# Reading a nanobody interface with an SCP2 domain

The target is an SCP2 sterol-binding domain-containing protein from Bacillota, and the sequence may cover just one domain of it.

Target: MATAEELREALEDFVFRYREEPRLKVMNRDWDRVLHVAPTDLPEGHFTLRVKDGDVFLEDGAPENPDMVLRATSDLLTDLFFGDISPTEPYMKGDLRIEASEEDTMRLDVITLMIWGE

The binder is a nanobody (VHH) of 121 residues.

Starting design: QVQLQESGGGLVQAGGSLRLSCAASGRTFSIRLMGWFRQAPGTEREFVAAIEVRRLSAYYADSVKGRFTISIDKAKNTVYLQMNSLKPEDTAVYYCAANLNIWNVDTWDYWGQGTQVTVSS

Predicted complex (target, then binder):
Amino acid sequence: MATAEELREALEDFVFRYREEPRLKVMNRDWDRVLHVAPTDLPEGHFTLRVKDGDVFLEDGAPENPDMVLRATSDLLTDLFFGDISPTEPYMKGDLRIEASEEDTMRLDVITLMIWGE
Amino acid sequence: QVQLQESGGGLVQAGGSLRLSCAASGRTFSIRLMGWFRQAPGTEREFVAAIEVRRLSAYYADSVKGRFTISIDKAKNTVYLQMNSLKPEDTAVYYCAANLNIWNVDTWDYWGQGTQVTVSS
Repeated sequence: MATAEELREALEDFVFRYREEPRLKVMNRDWDRVLHVAPTDLPEGHFTLRVKDGDVFLEDGAPENPDMVLRATSDLLTDLFFGDISPTEPYMKGDLRIEASEEDTMRLDVITLMIWGE
Repeated sequence: QVQLQESGGGLVQAGGSLRLSCAASGRTFSIRLMGWFRQAPGTEREFVAAIEVRRLSAYYADSVKGRFTISIDKAKNTVYLQMNSLKPEDTAVYYCAANLNIWNVDTWDYWGQGTQVTVSS
């Protein structure tokens, strides 16, 4: 089980990598979204990633009205946001739940491709 | 637009082997997963195997694990399914499929027409 601080570190690394890719700011300028990072095993480890004007911001706590929700164990979420694993196998096994529109999941795919080449 | 064409199906005795091929053409850059599914008469289509095009991580249904191997030749845009130790229960039409989004593996956007595999006793 990862700690909230370990998950925060993974999310901060993700934000840093996102900002290193200027094409993401352009691509996401009109894609304002709220993502709930929702660990199933860590009540104090809920976070918000907010996409606004092409930028991304990390906020503590669960958002009130998320556009997207990622539900998994704290360990899995930490590995995922560090880019150490693909979402594919966890998704197929039911270990990762993704509550988002098909359009928004495609956008996540492009974002992770630009950041990690995946 | 992606087009998928399967080949390599046929009749084989139990215990035998077959290798299926799936050639992809068109806008193949957008493919994130290549997969194989199968459907026997009177059953629902079932997952067999998939491979991530970039990471090359392979995934298998429990019923074929250890007997089937999925692989890819990126230069030919072709995915393979090596099927060993075949059983009569493996008899089905095998379909190649492509997924464009590793964040949603429930949706397979492109399908081939299928190739028949028949395993006799």

The site is largely helical, spanning the target's P87 to M92 and E102 to L113, with neighboring loops and strands. Numbering runs sequentially along each chain and follows no antibody scheme.

Every structure and binding verdict here comes from computation, not measurement. Each step changes the binder and is compared with the reference, the best design so far, which at first is the starting design.

## Step 1: N99L

The binder's N99, in CDR3, has no lasting contact with the target. What happens with N99L?

Result: The change is predicted to destabilize the complex greatly, and no reliable binding arrangement emerges. The old contacts do not explain why.

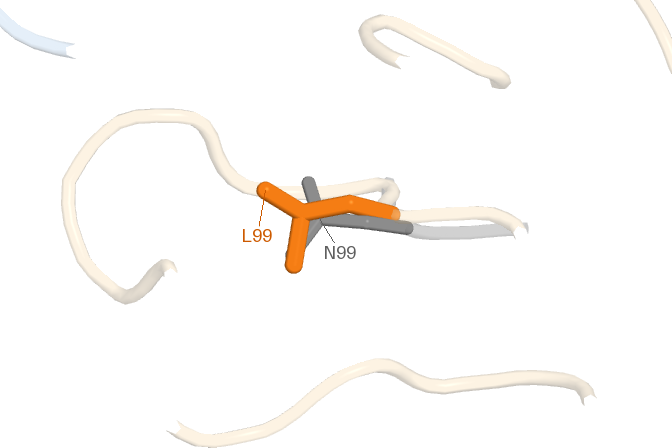
N99L, with the old side chain gray and the new one orange; target residues, blue in the close-ups, are too distant to appear here. Here and below, any dashes link polar atoms that lie close in one sampled model; the text counts only contacts that most of the models share.

## Step 2: L33R/L100K

L33 in CDR1 rests against the target's T88, while L100 in CDR3 grazes the target's M106 and D109. How does L33R/L100K fare?

Result: The modelled interface deteriorates sharply, leaving the binder's placement uncertain. Long, positively charged side chains may be hard to accommodate here, but either change could be responsible.

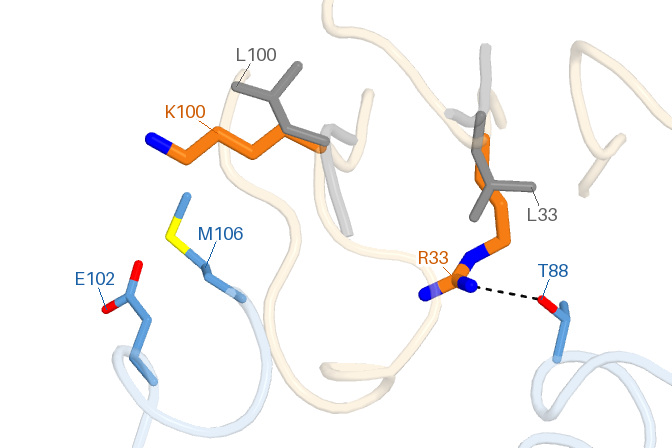
L33R/L100K beside target T88, E102 and M106.

## Step 3: N101Y/D109A

N101 in CDR3 hydrogen-bonds to the target's T105 and lies against T105 and M106. The binder's own D109 sits near a like charge, the target's E102. What does N101Y/D109A do?

Result: Predicted affinity decreases steeply, with no dependable docking. Any relief of charge repulsion may be outweighed by tyrosine's bulk, though the two effects cannot be separated.

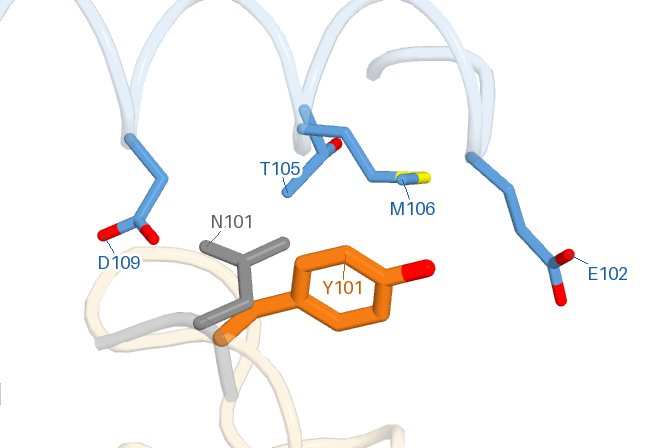
N101Y near target E102, T105, M106 and D109.

## Step 4: N101R

Arginine alone now replaces the asparagine that touches the target's T105 and M106. What follows from N101R?

Result: It is expected to hurt badly, and the model cannot place the binder with confidence. Despite the target's nearby acidic residues, the position probably suits a compact side chain that can hydrogen-bond to T105.

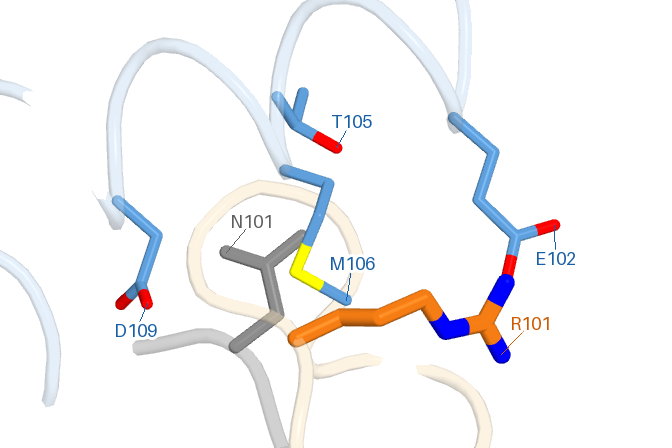
N101R laid onto the earlier design's pose, with target E102, T105, M106 and D109.

## Step 5: L33F/Y59G

L33 touches the target's T88, and Y59 in CDR2 covers the target's T88, E89 and M92. L33F/Y59G adds one ring and removes another. What is the effect?

Result: The pair is predicted to destabilize the complex severely, and no trustworthy arrangement is found. Crowding at 33 and lost surface at 59 are both plausible causes.

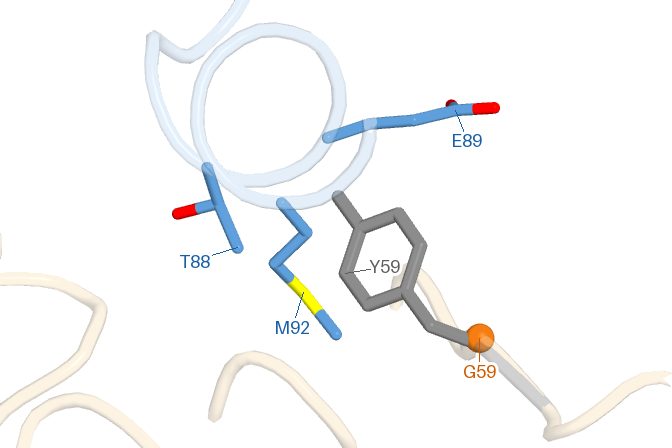
Y59G laid onto the earlier design's pose, with target T88, E89 and M92.

## Step 6: Y59H

Y59H puts a smaller ring in place of the tyrosine lying over the target's T88, E89 and M92. How does it compare?

Result: Predicted affinity is essentially unchanged, and the reference stays. Histidine keeps the E89 and M92 contacts but loses T88. Two hydrogen bonds also disappear, from binder E52 to target T88 and from binder N104 to target Y91. A flat ring may preserve enough of the packing.

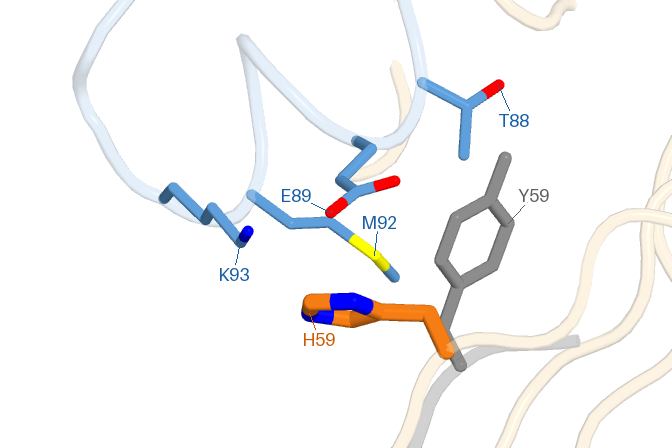
Y59H beside target T88, E89, M92 and K93.

## Step 7: R32F/R54F

R32 in CDR1 forms a salt bridge with the target's D109, and R54 in CDR2 leans on the target's L113 and E118. What comes of R32F/R54F?

Result: The modelled interface deteriorates markedly, and the docking becomes unreliable. Phenylalanine cannot form the salt bridge, and removing two positive charges may suit this acidic surface poorly. Neither change is isolated.

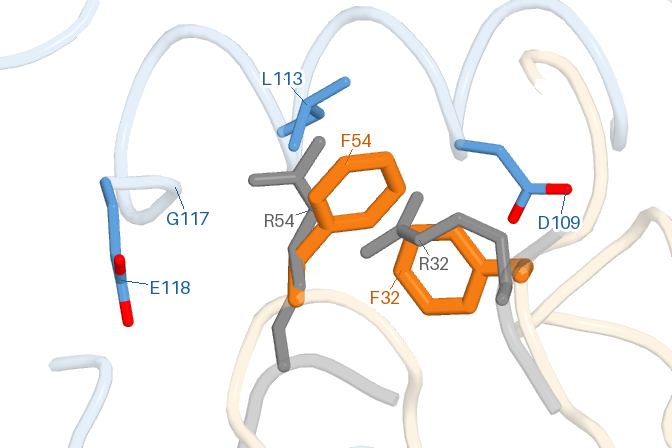
R32F/R54F with target D109, L113, G117 and E118.

## Step 8: V105Q/T107V

In CDR3, V105 nestles against the target's T88, Y91 and M92, while T107 only brushes the target's E102. How does V105Q/T107V turn out?

Result: A large decrease in affinity is predicted, with no convincing placement. A longer, polar glutamine may fit the mostly nonpolar patch poorly, although T107V could also contribute.

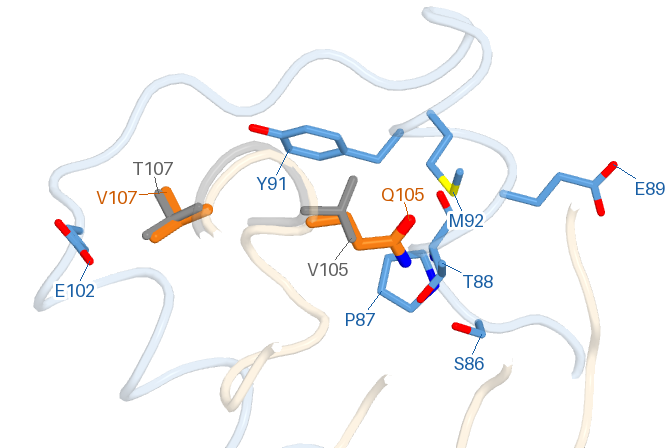
V105Q/T107V laid onto the earlier design's pose, with target residues including T88, Y91, M92 and E102.

## Step 9: V105P

V105P places proline where valine meets the target's T88, Y91 and M92. What does this do to the complex?

Result: The modelled interface improves, and V105P is carried forward in the new reference. Proline keeps all three contacts, and the backbone of binder I102 gains a hydrogen bond to target T88. The E52–T88 and N104–Y91 hydrogen bonds and the Y59–M92 contact are lost (binder residue first in each). Proline may hold CDR3 in a useful shape while remaining compact and nonpolar.

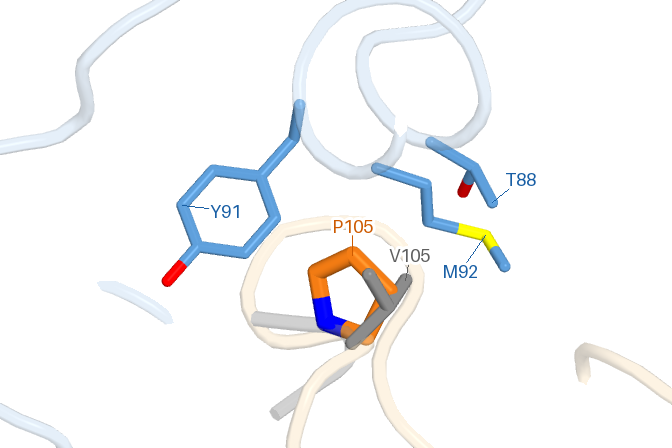
V105P against target T88, Y91 and M92.

## Step 10: M34L

M34 in CDR1 makes no regular contact with the target. What is the effect of M34L?

Result: It is expected neither to help nor to hurt, and is not kept. Leucine also stays off the target, so this is probably a tolerated swap between similar hydrophobic residues.

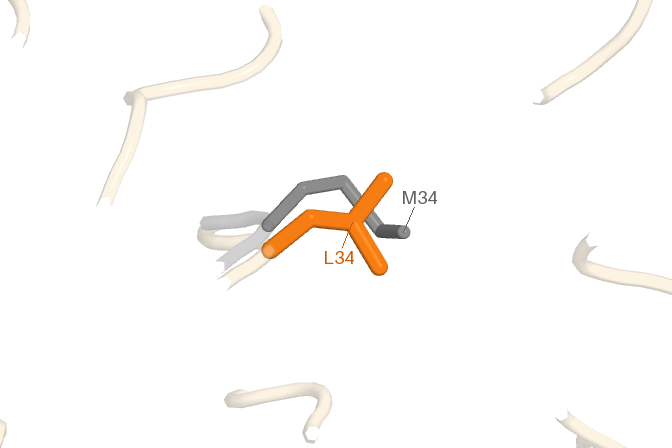
M34L, with no target residue close enough to be drawn.

## Step 11: E52D

E52 in CDR2 hydrogen-bonds to the target's S86. E52D keeps the charge and shortens the side chain by one carbon. What happens?

Result: Predicted affinity decreases sharply. Aspartate only skims S86, and binder P105 loses contact with target M92. In this reference, glutamate's reach seems to matter, and charge alone is not enough.

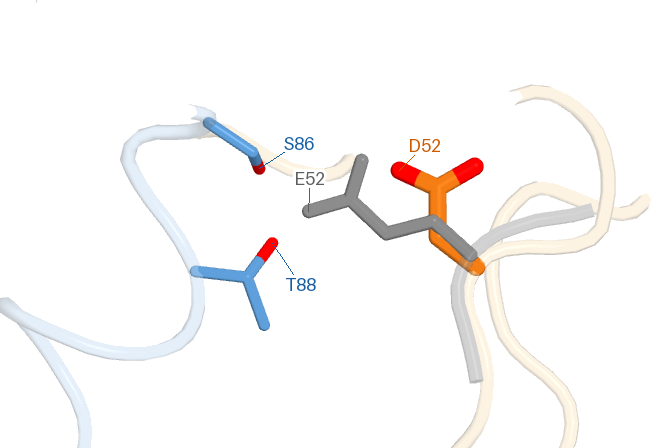
E52D near target S86 and T88.

## Step 12: E52T

E52T offers a hydroxyl group in place of the carboxylate bonded to the target's S86. How does it fare?

Result: This change is predicted to destabilize the complex greatly, leaving no well-defined docking. Threonine can form hydrogen bonds but, like aspartate, may be too short.

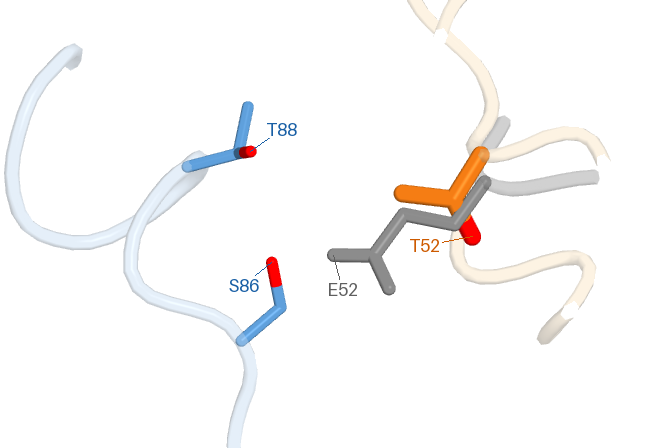
E52T near target S86 and T88.

## Step 13: R32Y/E52L

R32 pairs with the target's D109 and now also touches L113, while E52 bonds to the target's S86. What follows from R32Y/E52L?

Result: The pair is expected to hurt considerably, and the binder's position is unresolved. Tyrosine cannot form a salt bridge and leucine's side chain cannot hydrogen-bond, so either loss could account for it.

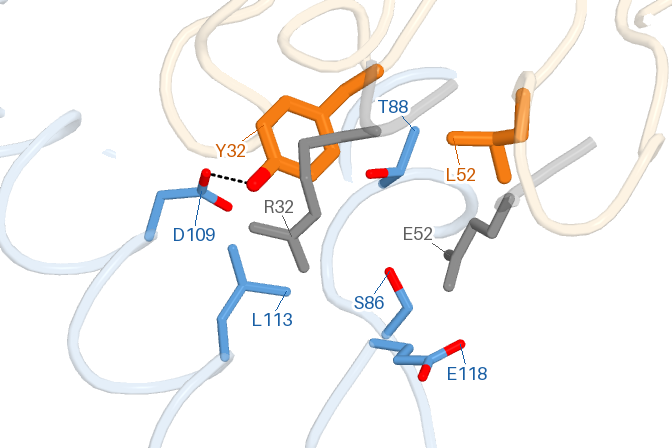
R32Y/E52L with target S86, T88, D109, L113 and E118.

## Step 14: Y59N

In the reference, Y59 lies against the target's T88 and E89. What does Y59N do?

Result: The modelled interface deteriorates. The binder adopts a different pose, in which asparagine has no persistent target contact. Since histidine is tolerated in step 6, a ring's flat surface may be what is missing.

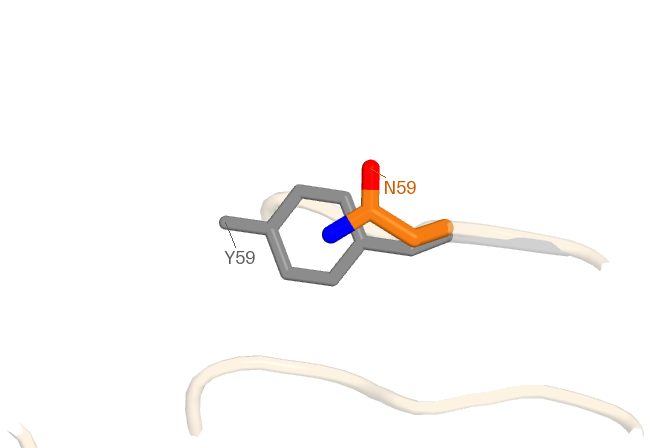
Y59N, with the old binder laid onto the new pose and no target residue close enough to be drawn.

## Step 15: I102Y/D106M

In CDR3, I102 touches the target's P87, and its backbone hydrogen-bonds to the target's T88 and D109. D106 contacts the target's Y91 and hydrogen-bonds to it. How does I102Y/D106M compare?

Result: Predicted affinity falls a long way, and no credible arrangement remains. Tyrosine could displace the bonded backbone, and methionine gives up the carboxylate facing Y91. Their shares are unknown.

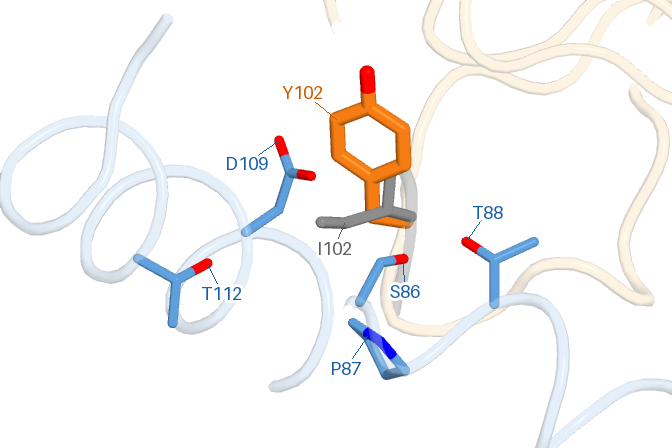
I102Y with target S86, P87, T88, D109 and T112.

## Step 16: Y59F/N101L

Y59 meets the target's T88 and E89. N101 bonds to the target's T105 and touches M106 and D109. Y59F/N101L makes both side chains nonpolar. What is the outcome?

Result: Strong destabilization is predicted, with the binder's placement in doubt. Losing the bond to T105 would fit the other results at 101, but removing tyrosine's hydroxyl may matter too.

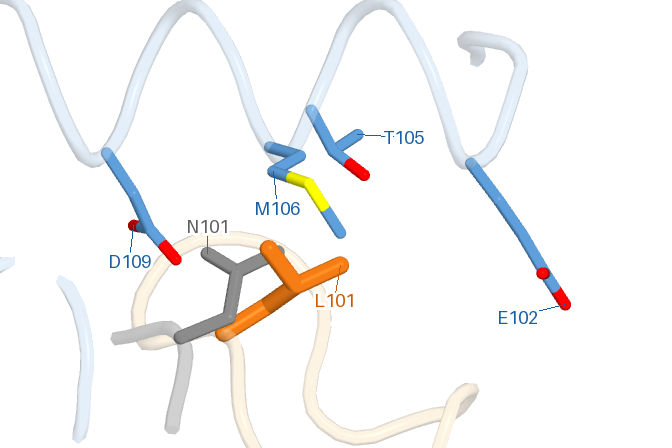
N101L near target E102, T105, M106 and D109.

## Step 17: L33E/N99L

L33 rests on the target's T88, and N99 has no lasting target contact. What does L33E/N99L do in the present reference?

Result: Predicted affinity increases, and both changes join V105P in the new reference. E33 hydrogen-bonds to the target's S86 and T88, and both E33 and L99 press against T88. The binder's E52 loses its bond to S86, N101 its contact with M106, and P105 its contact with M92.

E33 appears to take over the polar role of E52 while L99 adds nonpolar cover. N99L alone is predicted to hurt in step 1, so its effect may depend on E33, P105 or both. L33E is never tested alone, so the credit belongs to the pair.

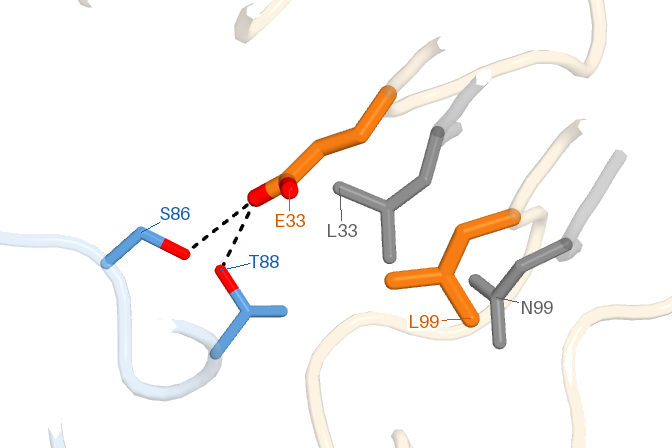
L33E/N99L beside target S86 and T88.

## Step 18: V53L/R54G

In CDR2, V53 has no consistent target contact, and R54 now only grazes the target's L113, G117 and E118. What comes of V53L/R54G?

Result: The modelled interface holds about level, and the reference stays. Neither new residue engages the target steadily, suggesting that these side chains contribute little in this design.

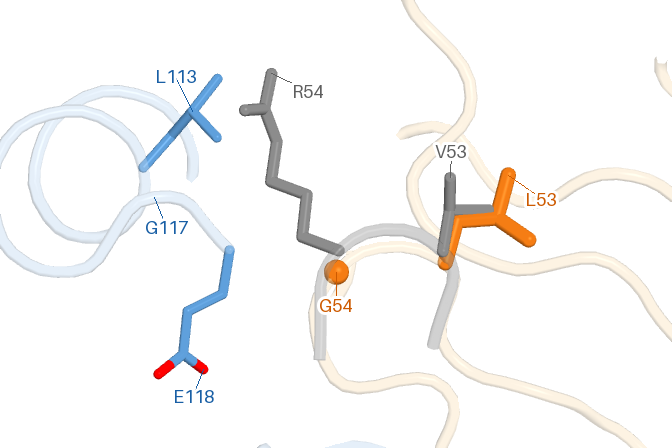
R54G/V53L with target L113, G117 and E118.

## The best design and what the target favors

The best design comes from step 17 and carries L33E/N99L/V105P. It is predicted to bind far better than the starting design, though confidence in its interface is only moderate.

Final design: QVQLQESGGGLVQAGGSLRLSCAASGRTFSIREMGWFRQAPGTEREFVAAIEVRRLSAYYADSVKGRFTISIDKAKNTVYLQMNSLKPEDTAVYYCAALLNIWNPDTWDYWGQGTQVTVSS

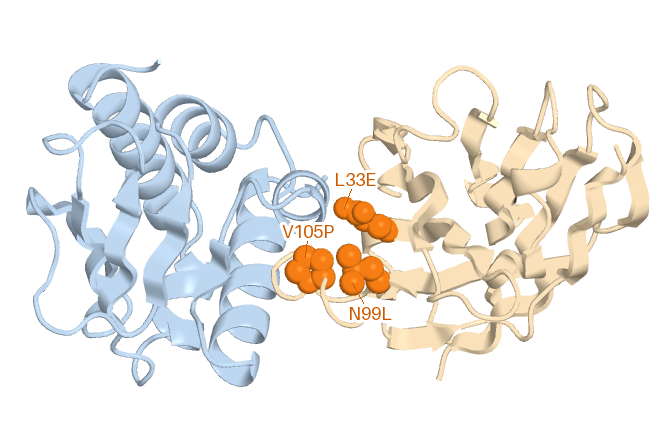
The whole final complex, with the target pale blue, the binder pale orange and the side chains that differ from the start as orange spheres.

The predictions favor close, mixed polar and nonpolar contact around the target's S86 and T88. The binder's E33 supplies hydrogen bonds, Y59 bonds to T88 and covers E89, and L99, I102 and a compact P105 provide nonpolar surface. Nearby, binder D106 bonds to target Y91, and framework residues F37 and F47 meet target M92.

The binder's W103 looks like the central anchor, although it is never varied. Its large ring contacts the target's L70, L80, P87, T105, L108, D109 and T112, and hydrogen-bonds to T112. Around it, the models retain a positive R32 paired with target D109, a small polar N101 bonded to target T105, and R55 bonded to the backbone of target G83 and D84.

The predictions argue against bulky or nonpolar replacements at binder position 101, losing the ring at 59, and shortening E52 while it is the partner of target S86. Aromatic replacements at 32 also fare poorly, though they are tested only alongside other changes. Positions 34, 53 and 54 appear more forgiving, while leucine at 99 is favored only in the company of E33 and P105.